The binder, an antibody Fv, covered a mixed surface on a DUF4258 domain-containing protein from Gammaproteobacteria. Strands supplied a largely hydrophobic patch, a helix presented a histidine and two arginines, and loops added both acidic and basic side chains. All structures and binding outcomes described here were computed predictions, and none came from an assay.

Target sequence: MRPDCSSVIFSGHAVTRMFERSITKEEVMKAVALGEVIRFYPDDRPHPSYLMLWKGQGRVLHVVLARDEGTGACYIITVYQPSLEIWDSDYRNRRK

Starting design: VH: QVQLVQSGAEVKKPGSSVKVSCKASGYDFTYSLHHWVRQAPGQGLEWIGVIDPYRDKTAYNQKFKGRATITADKSTSTAYMELSSLRSEDTAVYYCARTEDWWEEDVDNNLVWGQGTLVTVSS VL: QIQLTQSPSSLSASVGDRVTITCSASSSVKFMYWYQQKPGKAPKAWIYKTSKLASGVPSRFSGSGSGTDYTLTISSLQPEDFATYYCQQKDGYTLTFGGGTKVEIK

In silico complex, binder last:
């Protein structure tokens, strides 16, 4: 299930993390548009949230977003490059 | 910078309640977890519980379930912990501590601690 | 729930000694975290993600381990290392702390 974002809004938290982690707005927009939903949290408040995986251009990103189902606005909560210390080689599942 | 500033020391009688506040700054309060941990004199660290302001969820150490209530006010970036039916063994320094939300866990997950609040329960 | 057992509960050592503190988990954990606490002060992040030093932590400190067994090592004990060290793990919302190891310098 892919989020259908009518608009994309970056939280102050997300902008801070992007700066700290050298992740560009362009990369995040690609991950939202082209990425794979690897987790969906329909019961999250205030909005359902999604963990997106995007692999491209020598980068692997996880993007956490929440979608307001009433407006279609997607709020970028945070973004990071997943670590193989925690994630399996496909970056889809946590290591056991 | 990330800071947690707690309310001042309290002296309480057995059977009463205490509510400790923890004012956050330097980060987005909504997207962090806020834990409460206490330390009785000469003793170790004991986890009380946590609030997730984004999901409006709490979790508690079973030992404190029924006596501890953890809340948050997003508009003031403040977490609260209330402990009821106080006993002398509840005398401790009460700390708030912040981590990233659990989806941030894989990048950095250090606790950042408040200065502590001494709660003394005595007759 | 996961229990953490630290050993020893206290130790006394001389400046320059190598000190090793252990933390054993009742079941496997992904990462161990370590905190230094000096008397009258809040705990401070010391080692995160098992082996990474927090900002400002001297290189004489190291962390290692996997599964259920984790260590904090001080290669050459200094007077300022007098403190209590706590291990900690996180499982979802839940935190667990070890009982602490008090390091005293003779």
């Amino acid at each position: 299930m892919r989020p259908d974002c009518s608009s994309v809004i970056f939280s102050g938290h997300a902008v801070t993390r992007m700066f700290e982690r050298s992740i560009t707005k362009e990369e995040v927009m690609k991950a939202v548009a082209l990425g794979e939903v690897i987790r969906f949290y329909p019961d999250d408040r205030p909005h359902p949230s999604y963990l997106m995986l995007w692999k491209g251009q020598g980068r692997v990103l996880h993007v956490v977003l929440a979608r307001d189902e009433g407006t279609g606005a997607c709020y970028i909560i945070t973004v990071y490059q997943p670590s193989l210390e925690i994630w399996d080689s496909d970056y889809r599942n946590r290591r056991k | 910078q990330v800071q947690l500033v707690q309310s001042g020391a309290e002296v309480k009688k057995p059977g009463s309640s205490v509510k400790v506040s923890c004012k956050a700054s330097g980060y987005d309060f909504t997207y962090s977890l806020h834990h409460w941990v206490r330390q009785a004199p000469g003793q170790g660290l004991e986890w009380i519980g946590v609030i997730d302001p984004y999901r409006d969820k709490t979790a508690y150490n079973q030992k404190f379930k029924g006596r501890a209530t953890i809340t948050a006010d997003k508009s003031t970036s403040t977490a609260y912990m209330e402990l009821s039916s106080l006993r002398s063994e509840d005398t401790a320094v009460y700390y708030c501590a912040r981590t990233e939300d659990w989806w941030e866990e894989d990048v950095d997950n250090n606790l950042v601690w408040g200065q502590g609040t001494l709660v003394t329960v005595s007759s | 729930q996961i229990q953490l057992t630290q050993s020893p509960s206290s130790l006394s050592a001389s400046v320059g000694d190598r000190v090793t503190i252990t933390c054993s988990a009742s079941s496997s954990v992904k990462f161990m975290y370590w905190y230094q606490q000096k008397p009258g002060k809040a705990p401070k992040a010391w080692i995160y993600k098992t082996s990474k030093l927090a900002s400002g932590v001297p290189s004489r400190f190291s962390g290692s381990g996997s599964g259920t067994d984790y260590t904090l090592t001080i290669s050459s004990l200094q007077p300022e290392d007098f403190a209590t060290y706590y291990c900690q793990q996180k499982d979802g919302y839940t935190l667990t702390f070890g009982g602490g190891t008090k390091v005293e310098i003779k």

Residues are numbered sequentially along each chain. HC and LC mark the binder's heavy and light chains, and residues without a prefix belong to the target.

Step 1 put phenylalanine in place of HC Glu105, in CDR-H3, and isoleucine in place of LC Lys30, in CDR-L1. In the prediction, the variant looked like neither a better nor a worse binder than the starting design, which remained the current lead. The ring rested against Trp87 and Arg94, where the glutamate had only grazed the target, while the isoleucine gave up a hydrogen bond to the Arg95 backbone. The pose also shifted: HC Trp102 reached Val64 and Ile77, HC Trp103 left Ile77, and HC Glu104 lost its salt bridges to Arg17 and Arg21. Gains and losses may have cancelled.

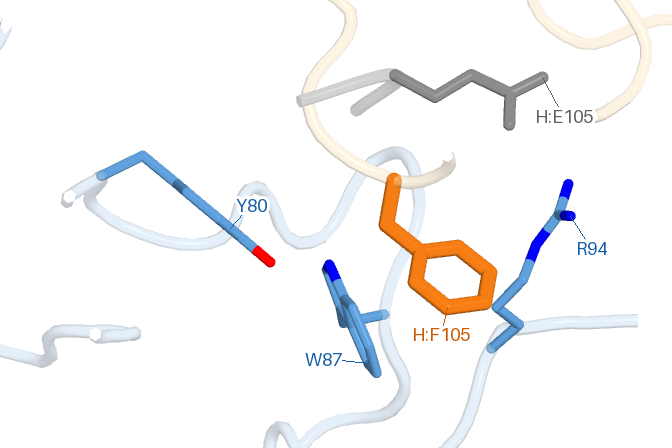
Phenylalanine (orange) in place of HC Glu105 (gray), with the target's Tyr80, Trp87 and Arg94 in blue. The close-ups each come from a single predicted structure, whose polar contacts are dashed; the text goes by what most predictions agree on, which may be fewer bonds.

Step 2 introduced tyrosine in place of HC Arg55, in CDR-H2; the binder was now predicted to bind less readily. The arginine had lain against Asp44 and formed a salt bridge with it, which a neutral ring cannot do. The variant could not be placed reliably on the target, so the lost charge pair was only a likely cause.

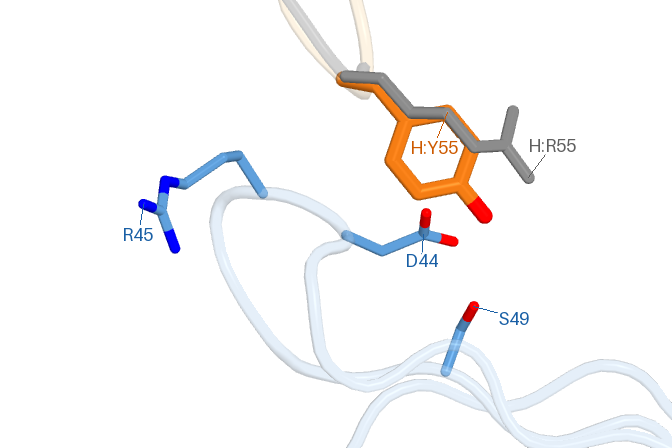
Tyrosine in place of HC Arg55, laid onto the earlier pose near Asp44 and Arg45.

Step 3 combined histidine in place of HC Ser32, in CDR-H1, with proline in place of HC Trp102 and tyrosine in place of HC Asp106, both in CDR-H3. Together they seemed to enhance predicted affinity, and the variant became the current lead. The histidine made a hydrogen bond to Arg17, where serine had held no lasting contact. The tyrosine lay against Ile86 and Arg94, whereas the aspartate had touched Tyr80, and the proline sacrificed only a glancing contact. An unfavorable approach between HC Arg98 and Arg17, both positive, also disappeared. No single substitution could be given the credit.

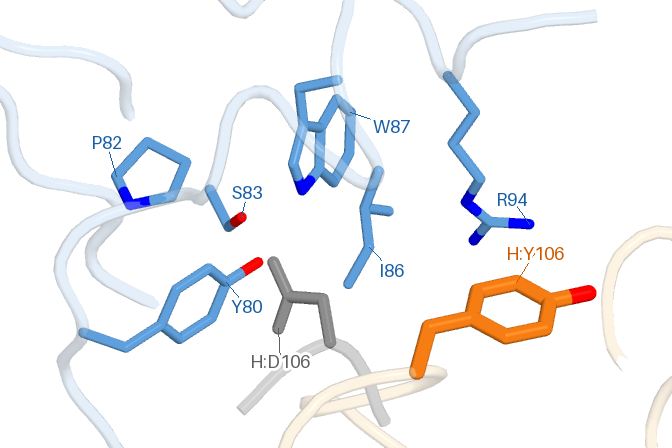
Tyrosine in place of HC Asp106, with Tyr80, Ile86 and Arg94.

Step 4 tried leucine in place of HC Arg55 and glutamine in place of HC Glu104, in CDR-H3. The net result was much poorer predicted binding. In the current lead, the arginine paired with Asp44, while the glutamate paired with Arg17 and Arg21 and hydrogen-bonded to Thr78. No dependable pose emerged, but neither neutral replacement could have kept those salt bridges.

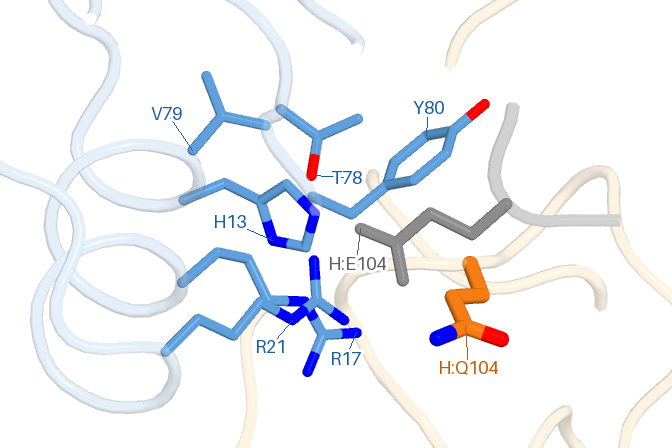
Glutamine in place of HC Glu104, laid onto the earlier pose near Arg17, Arg21 and Thr78.

Step 5 put glycine in place of HC Arg55. The modelled variant looked like a far worse binder than the current lead. Its position on the target was uncertain. Glycine removes the whole side chain and loosens the backbone, so the loss of both charge and packing at Asp44 may have been compounded by a more mobile loop.

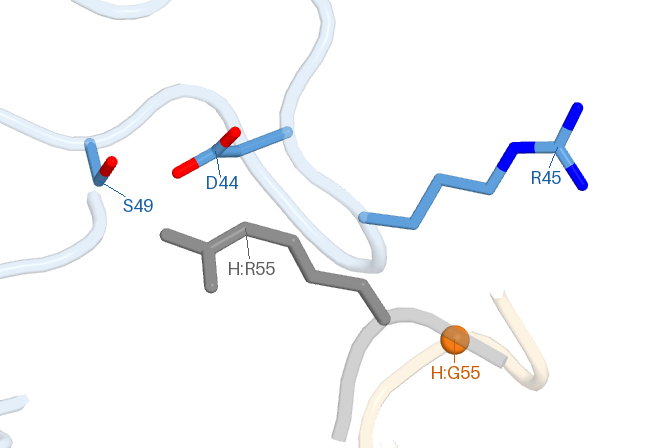
Glycine in place of HC Arg55, superimposed on the earlier pose beside Asp44 and Arg45.

Step 6 introduced glutamate in place of HC Tyr31, in CDR-H1; the binder was now expected to bind far less readily. The tyrosine had rested on His13 and Ile77. Although the new contacts could not be established, a carboxylate is costly to strip of water and was probably a poor substitute for a ring beside isoleucine.

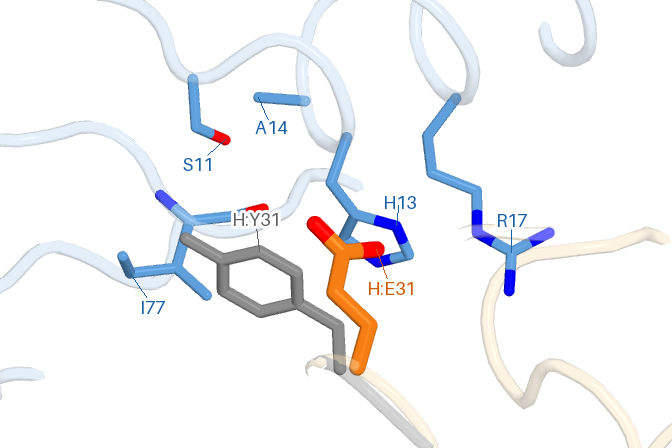
Glutamate in place of HC Tyr31, laid onto the earlier pose near His13 and Ile77.

Step 7 paired histidine in place of HC Tyr54, in CDR-H2, with asparagine in place of HC Tyr106. The pair seemed to diminish predicted affinity. The first tyrosine had covered Arg45, Pro46 and Ile77, and the second Ile86 and Arg94. Smaller, more polar side chains plausibly covered these surfaces less well, though the variant gave no trustworthy structure and the two effects could not be separated.

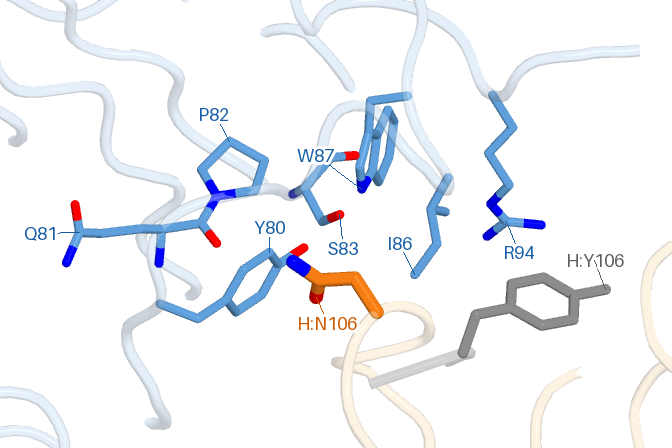
Asparagine in place of HC Tyr106, superimposed on the earlier pose near Ile86, Trp87 and Arg94.

Step 8 brought arginine in place of HC Trp103, in CDR-H3, and isoleucine in place of LC Lys30. The result was improved predicted binding, and both substitutions were carried forward. The tryptophan had sat on the hydrophobic Val64 and Ile77, whereas the arginine lay along Tyr41 and formed a salt bridge with Asp44. An aliphatic stem ending in a positive charge suits such neighboring aromatic and acidic residues. LC position 30 touched the target only lightly before and after, so the contacts pointed toward the arginine, but its effect was not isolated.

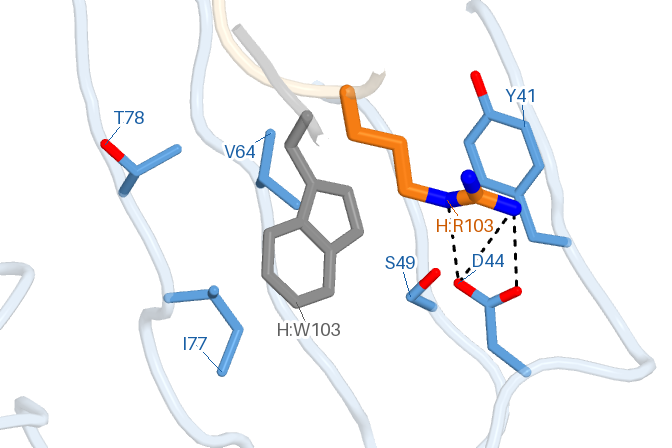
Arginine in place of HC Trp103, with Tyr41, Asp44, Val64 and Ile77.

Step 9 put serine in place of HC Arg55, tyrosine in place of HC Glu105 and tyrosine in place of LC Phe31, in CDR-L1. By computation, this looked like a far worse binder than the current lead. In that lead, the arginine paired with Asp44 and the phenylalanine touched Ile86. The glutamate had settled against Tyr80 and Ile86, with hydrogen bonds to Trp87 and the Ser83 backbone. Without a reliable pose, it was unclear which of these contacts had failed.

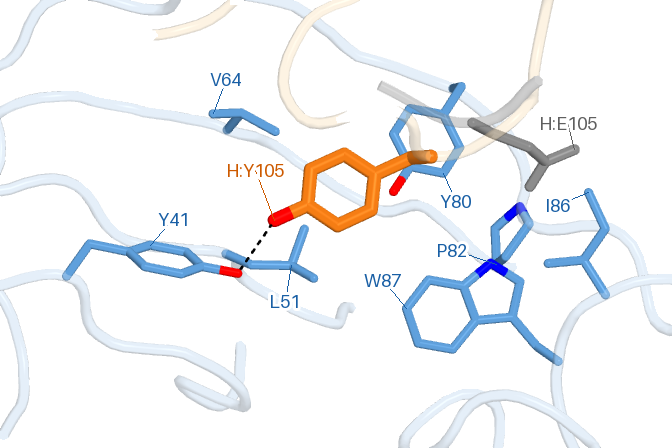
Tyrosine in place of HC Glu105, with Tyr80, Ile86 and Trp87.

Step 10 introduced threonine in place of HC Asp56, in CDR-H2, and glutamine in place of HC Arg103; the binder was now predicted to bind much less readily. The aspartate had made a backbone hydrogen bond with Arg45, and the arginine had engaged Tyr41 and Asp44. Glutamine could not keep the salt bridge, and the branched threonine might have altered its loop, but the complex was too uncertain to confirm either explanation.

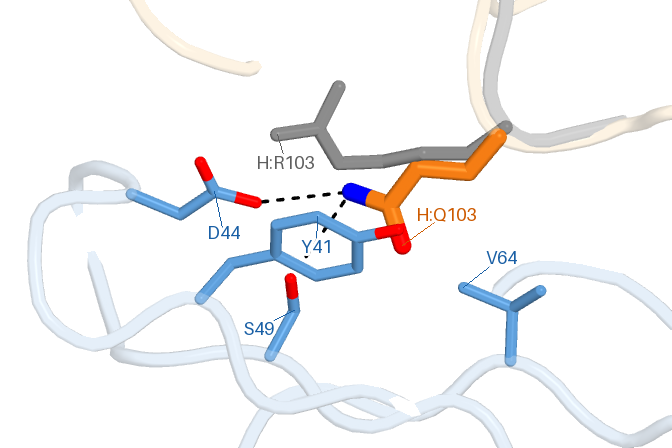
Glutamine in place of HC Arg103, with Tyr41, Asp44 and Val64.

Step 11 combined tryptophan in place of HC Tyr31 with tyrosine in place of LC Phe31. These substitutions appeared to lower computed affinity. The tryptophan kept His13 and Ile77 and added Ser11, and the new tyrosine still met Ile86. Elsewhere, HC Arg55 gained packing against Asp44, but HC His32 lost its hydrogen bond to Arg17. The bulkier tryptophan may have disturbed its neighbor.

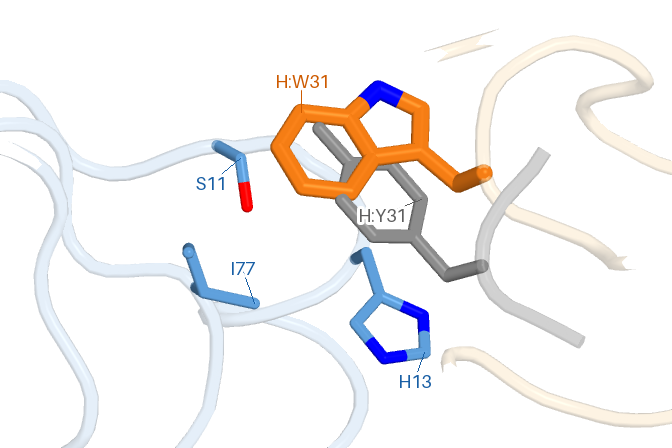
Tryptophan in place of HC Tyr31, with Ser11, His13 and Ile77.

Step 12 tried aspartate in place of HC Glu104. The outcome was improved predicted binding, and the variant became the current lead. The shorter acid kept the salt bridge to Arg21 and the hydrogen bond to Thr78, although in this model it no longer reached His13 or Arg17. Meanwhile, HC Glu105 gained packing against Trp87 and a salt bridge to Arg94, and HC Tyr106 moved from Ile86 to Arg21. Removing one methylene group while keeping the charge may have let the rest of CDR-H3 sit better.

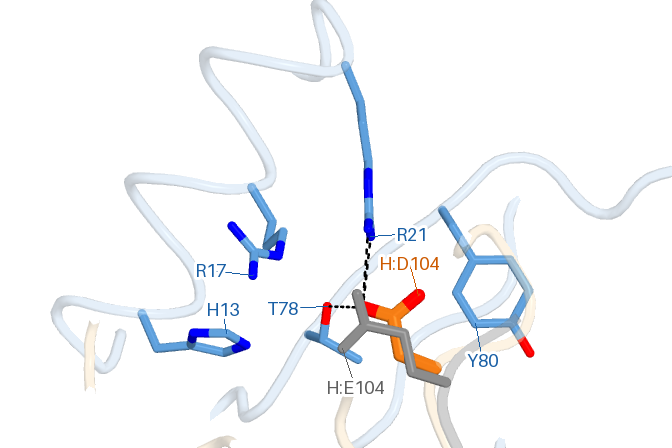
Aspartate in place of HC Glu104, with His13, Arg17, Arg21 and Thr78.

Step 13 put lysine in place of HC Arg55, proline in place of HC Arg103 and leucine in place of HC Asp104. In the prediction, the variant looked like a much worse binder than the current lead. It had no well-defined pose. Proline and leucine could not preserve the salt bridges to Asp44 and Arg21, and a second consecutive proline may have distorted CDR-H3. Whether lysine alone could have paired with Asp44 remained open.

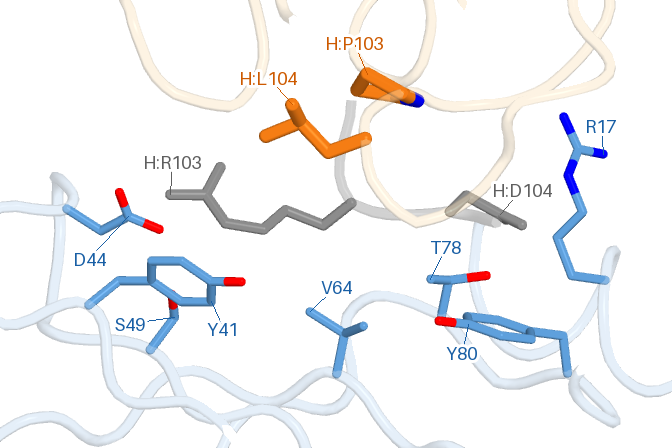
Proline in place of HC Arg103 and leucine in place of HC Asp104, laid onto the earlier pose near Arg17, Tyr41, Asp44 and Thr78.

Step 14 introduced glutamine in place of HC Glu105 and asparagine in place of LC Lys90, in CDR-L3; the binder was now expected to bind more readily, and both were kept. The glutamine stayed against Trp87, left Tyr80 and Ile86, and exchanged the salt bridge to Arg94 for a hydrogen bond and packing. An amide can accept a bond from arginine at a lower desolvation cost than a carboxylate. LC position 90 made no persistent target contact in either form, so the contacts did not explain any share it had in the gain.

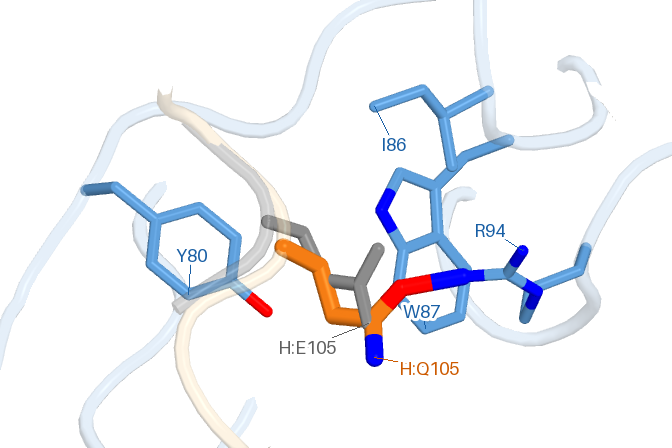
Glutamine in place of HC Glu105, with Tyr80, Ile86, Trp87 and Arg94.

Step 15 paired tryptophan in place of HC Tyr31 with glutamine in place of HC Arg55. The pair seemed to diminish predicted affinity sharply. The glutamine touched Asp44 and hydrogen-bonded to the Arg45 backbone, but the salt bridge was gone. The tryptophan retained His13 and Ile77, yet HC His32 again lost its bond to Arg17, and HC Arg103 came away from Tyr41 and Val64. Staying in contact apparently did not make up for these losses.

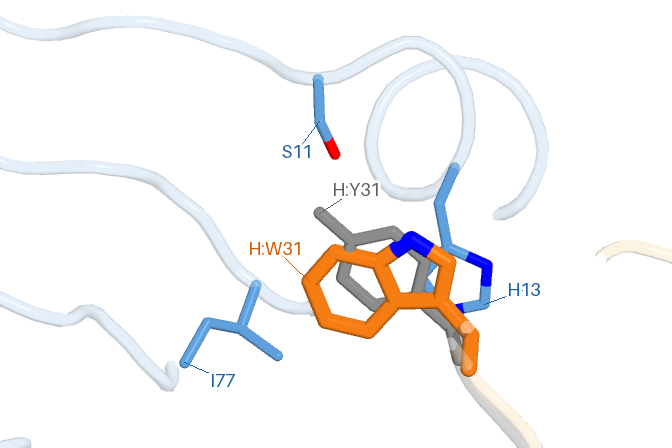
Tryptophan in place of HC Tyr31, beside Ser11, His13 and Ile77.

Step 16 tried valine in place of HC Tyr31 and tyrosine in place of HC Arg55. The net result was far poorer predicted binding. No credible pose was obtained. This tyrosine, unable to form a salt bridge with Asp44, had already been unfavorable alone, and valine was perhaps too short to span His13 and Ile77.

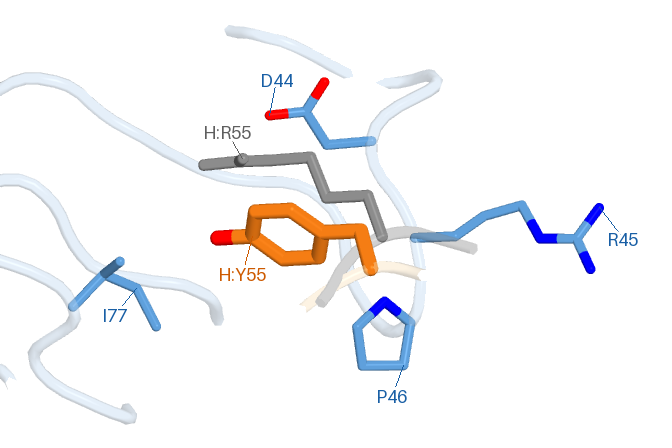
Tyrosine in place of HC Arg55, superimposed on the earlier pose near Asp44, Arg45 and Pro46.

Step 17 put tyrosine in place of HC Arg55 and glutamine in place of HC Asp104. The modelled variant looked like a far worse binder than the current lead. In that lead, the aspartate reached both Arg17 and Arg21, and the arginine paired with Asp44. The new geometry was unresolved, but as in step 4, neutralizing both positions probably removed anchors from separate parts of the site.

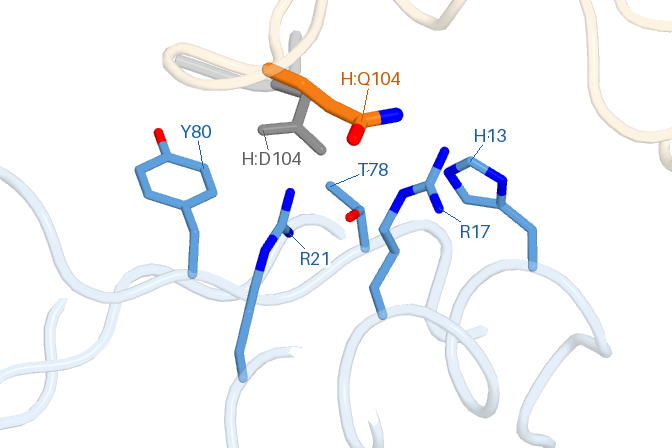
Glutamine in place of HC Asp104, with Arg17, Arg21 and Thr78.

The best design overall was the lead from step 14, which was predicted to bind far better than the starting design and had a confidently modelled interface. It carried HC His32, HC Pro102, HC Arg103, HC Asp104, HC Gln105, HC Tyr106, LC Ile30 and LC Asn90.

Final design: VH: QVQLVQSGAEVKKPGSSVKVSCKASGYDFTYHLHHWVRQAPGQGLEWIGVIDPYRDKTAYNQKFKGRATITADKSTSTAYMELSSLRSEDTAVYYCARTEDPRDQYVDNNLVWGQGTLVTVSS VL: QIQLTQSPSSLSASVGDRVTITCSASSSVIFMYWYQQKPGKAPKAWIYKTSKLASGVPSRFSGSGSGTDYTLTISSLQPEDFATYYCQQNDGYTLTFGGGTKVEIK

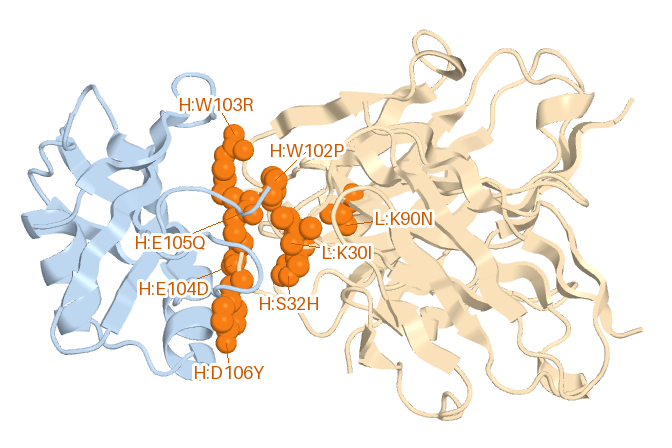
The final complex, with the target in pale blue, the binder in pale orange and the side chains that differ from the start as orange spheres.

The predictions favored a binder that matched two oppositely charged regions of this target. Asp44 was met by arginines at HC positions 55 and 103. Every variant lacking HC Arg55 fared worse, including the two in which nothing else changed. The helical Arg17 and Arg21 were met by an acid at HC position 104, where aspartate did better than glutamate, with HC Glu100 and HC His32 also engaging Arg17.

Around these charges, the predictions favored aromatic packing: HC Tyr31 on His13 and Ile77, HC Tyr54 on Pro46 and Ile77, HC Tyr106 on Arg21 and Tyr80, and LC Phe31 on Glu85 and Ile86. The target's C-terminal loop region also accepted an amide from HC Gln105 at Trp87 and Arg94, an aliphatic side chain from LC Ile30 at Ile86 and Arg94, and a positive charge from LC Lys49 at Glu85. The clearest things to avoid were removing HC Arg55 and placing an acid at HC position 31. On the weaker evidence of combined substitutions, the predictions also disfavored neutralizing HC Arg103 or HC Asp104, putting tryptophan or valine at HC position 31, and trading the other interface tyrosines for smaller polar residues.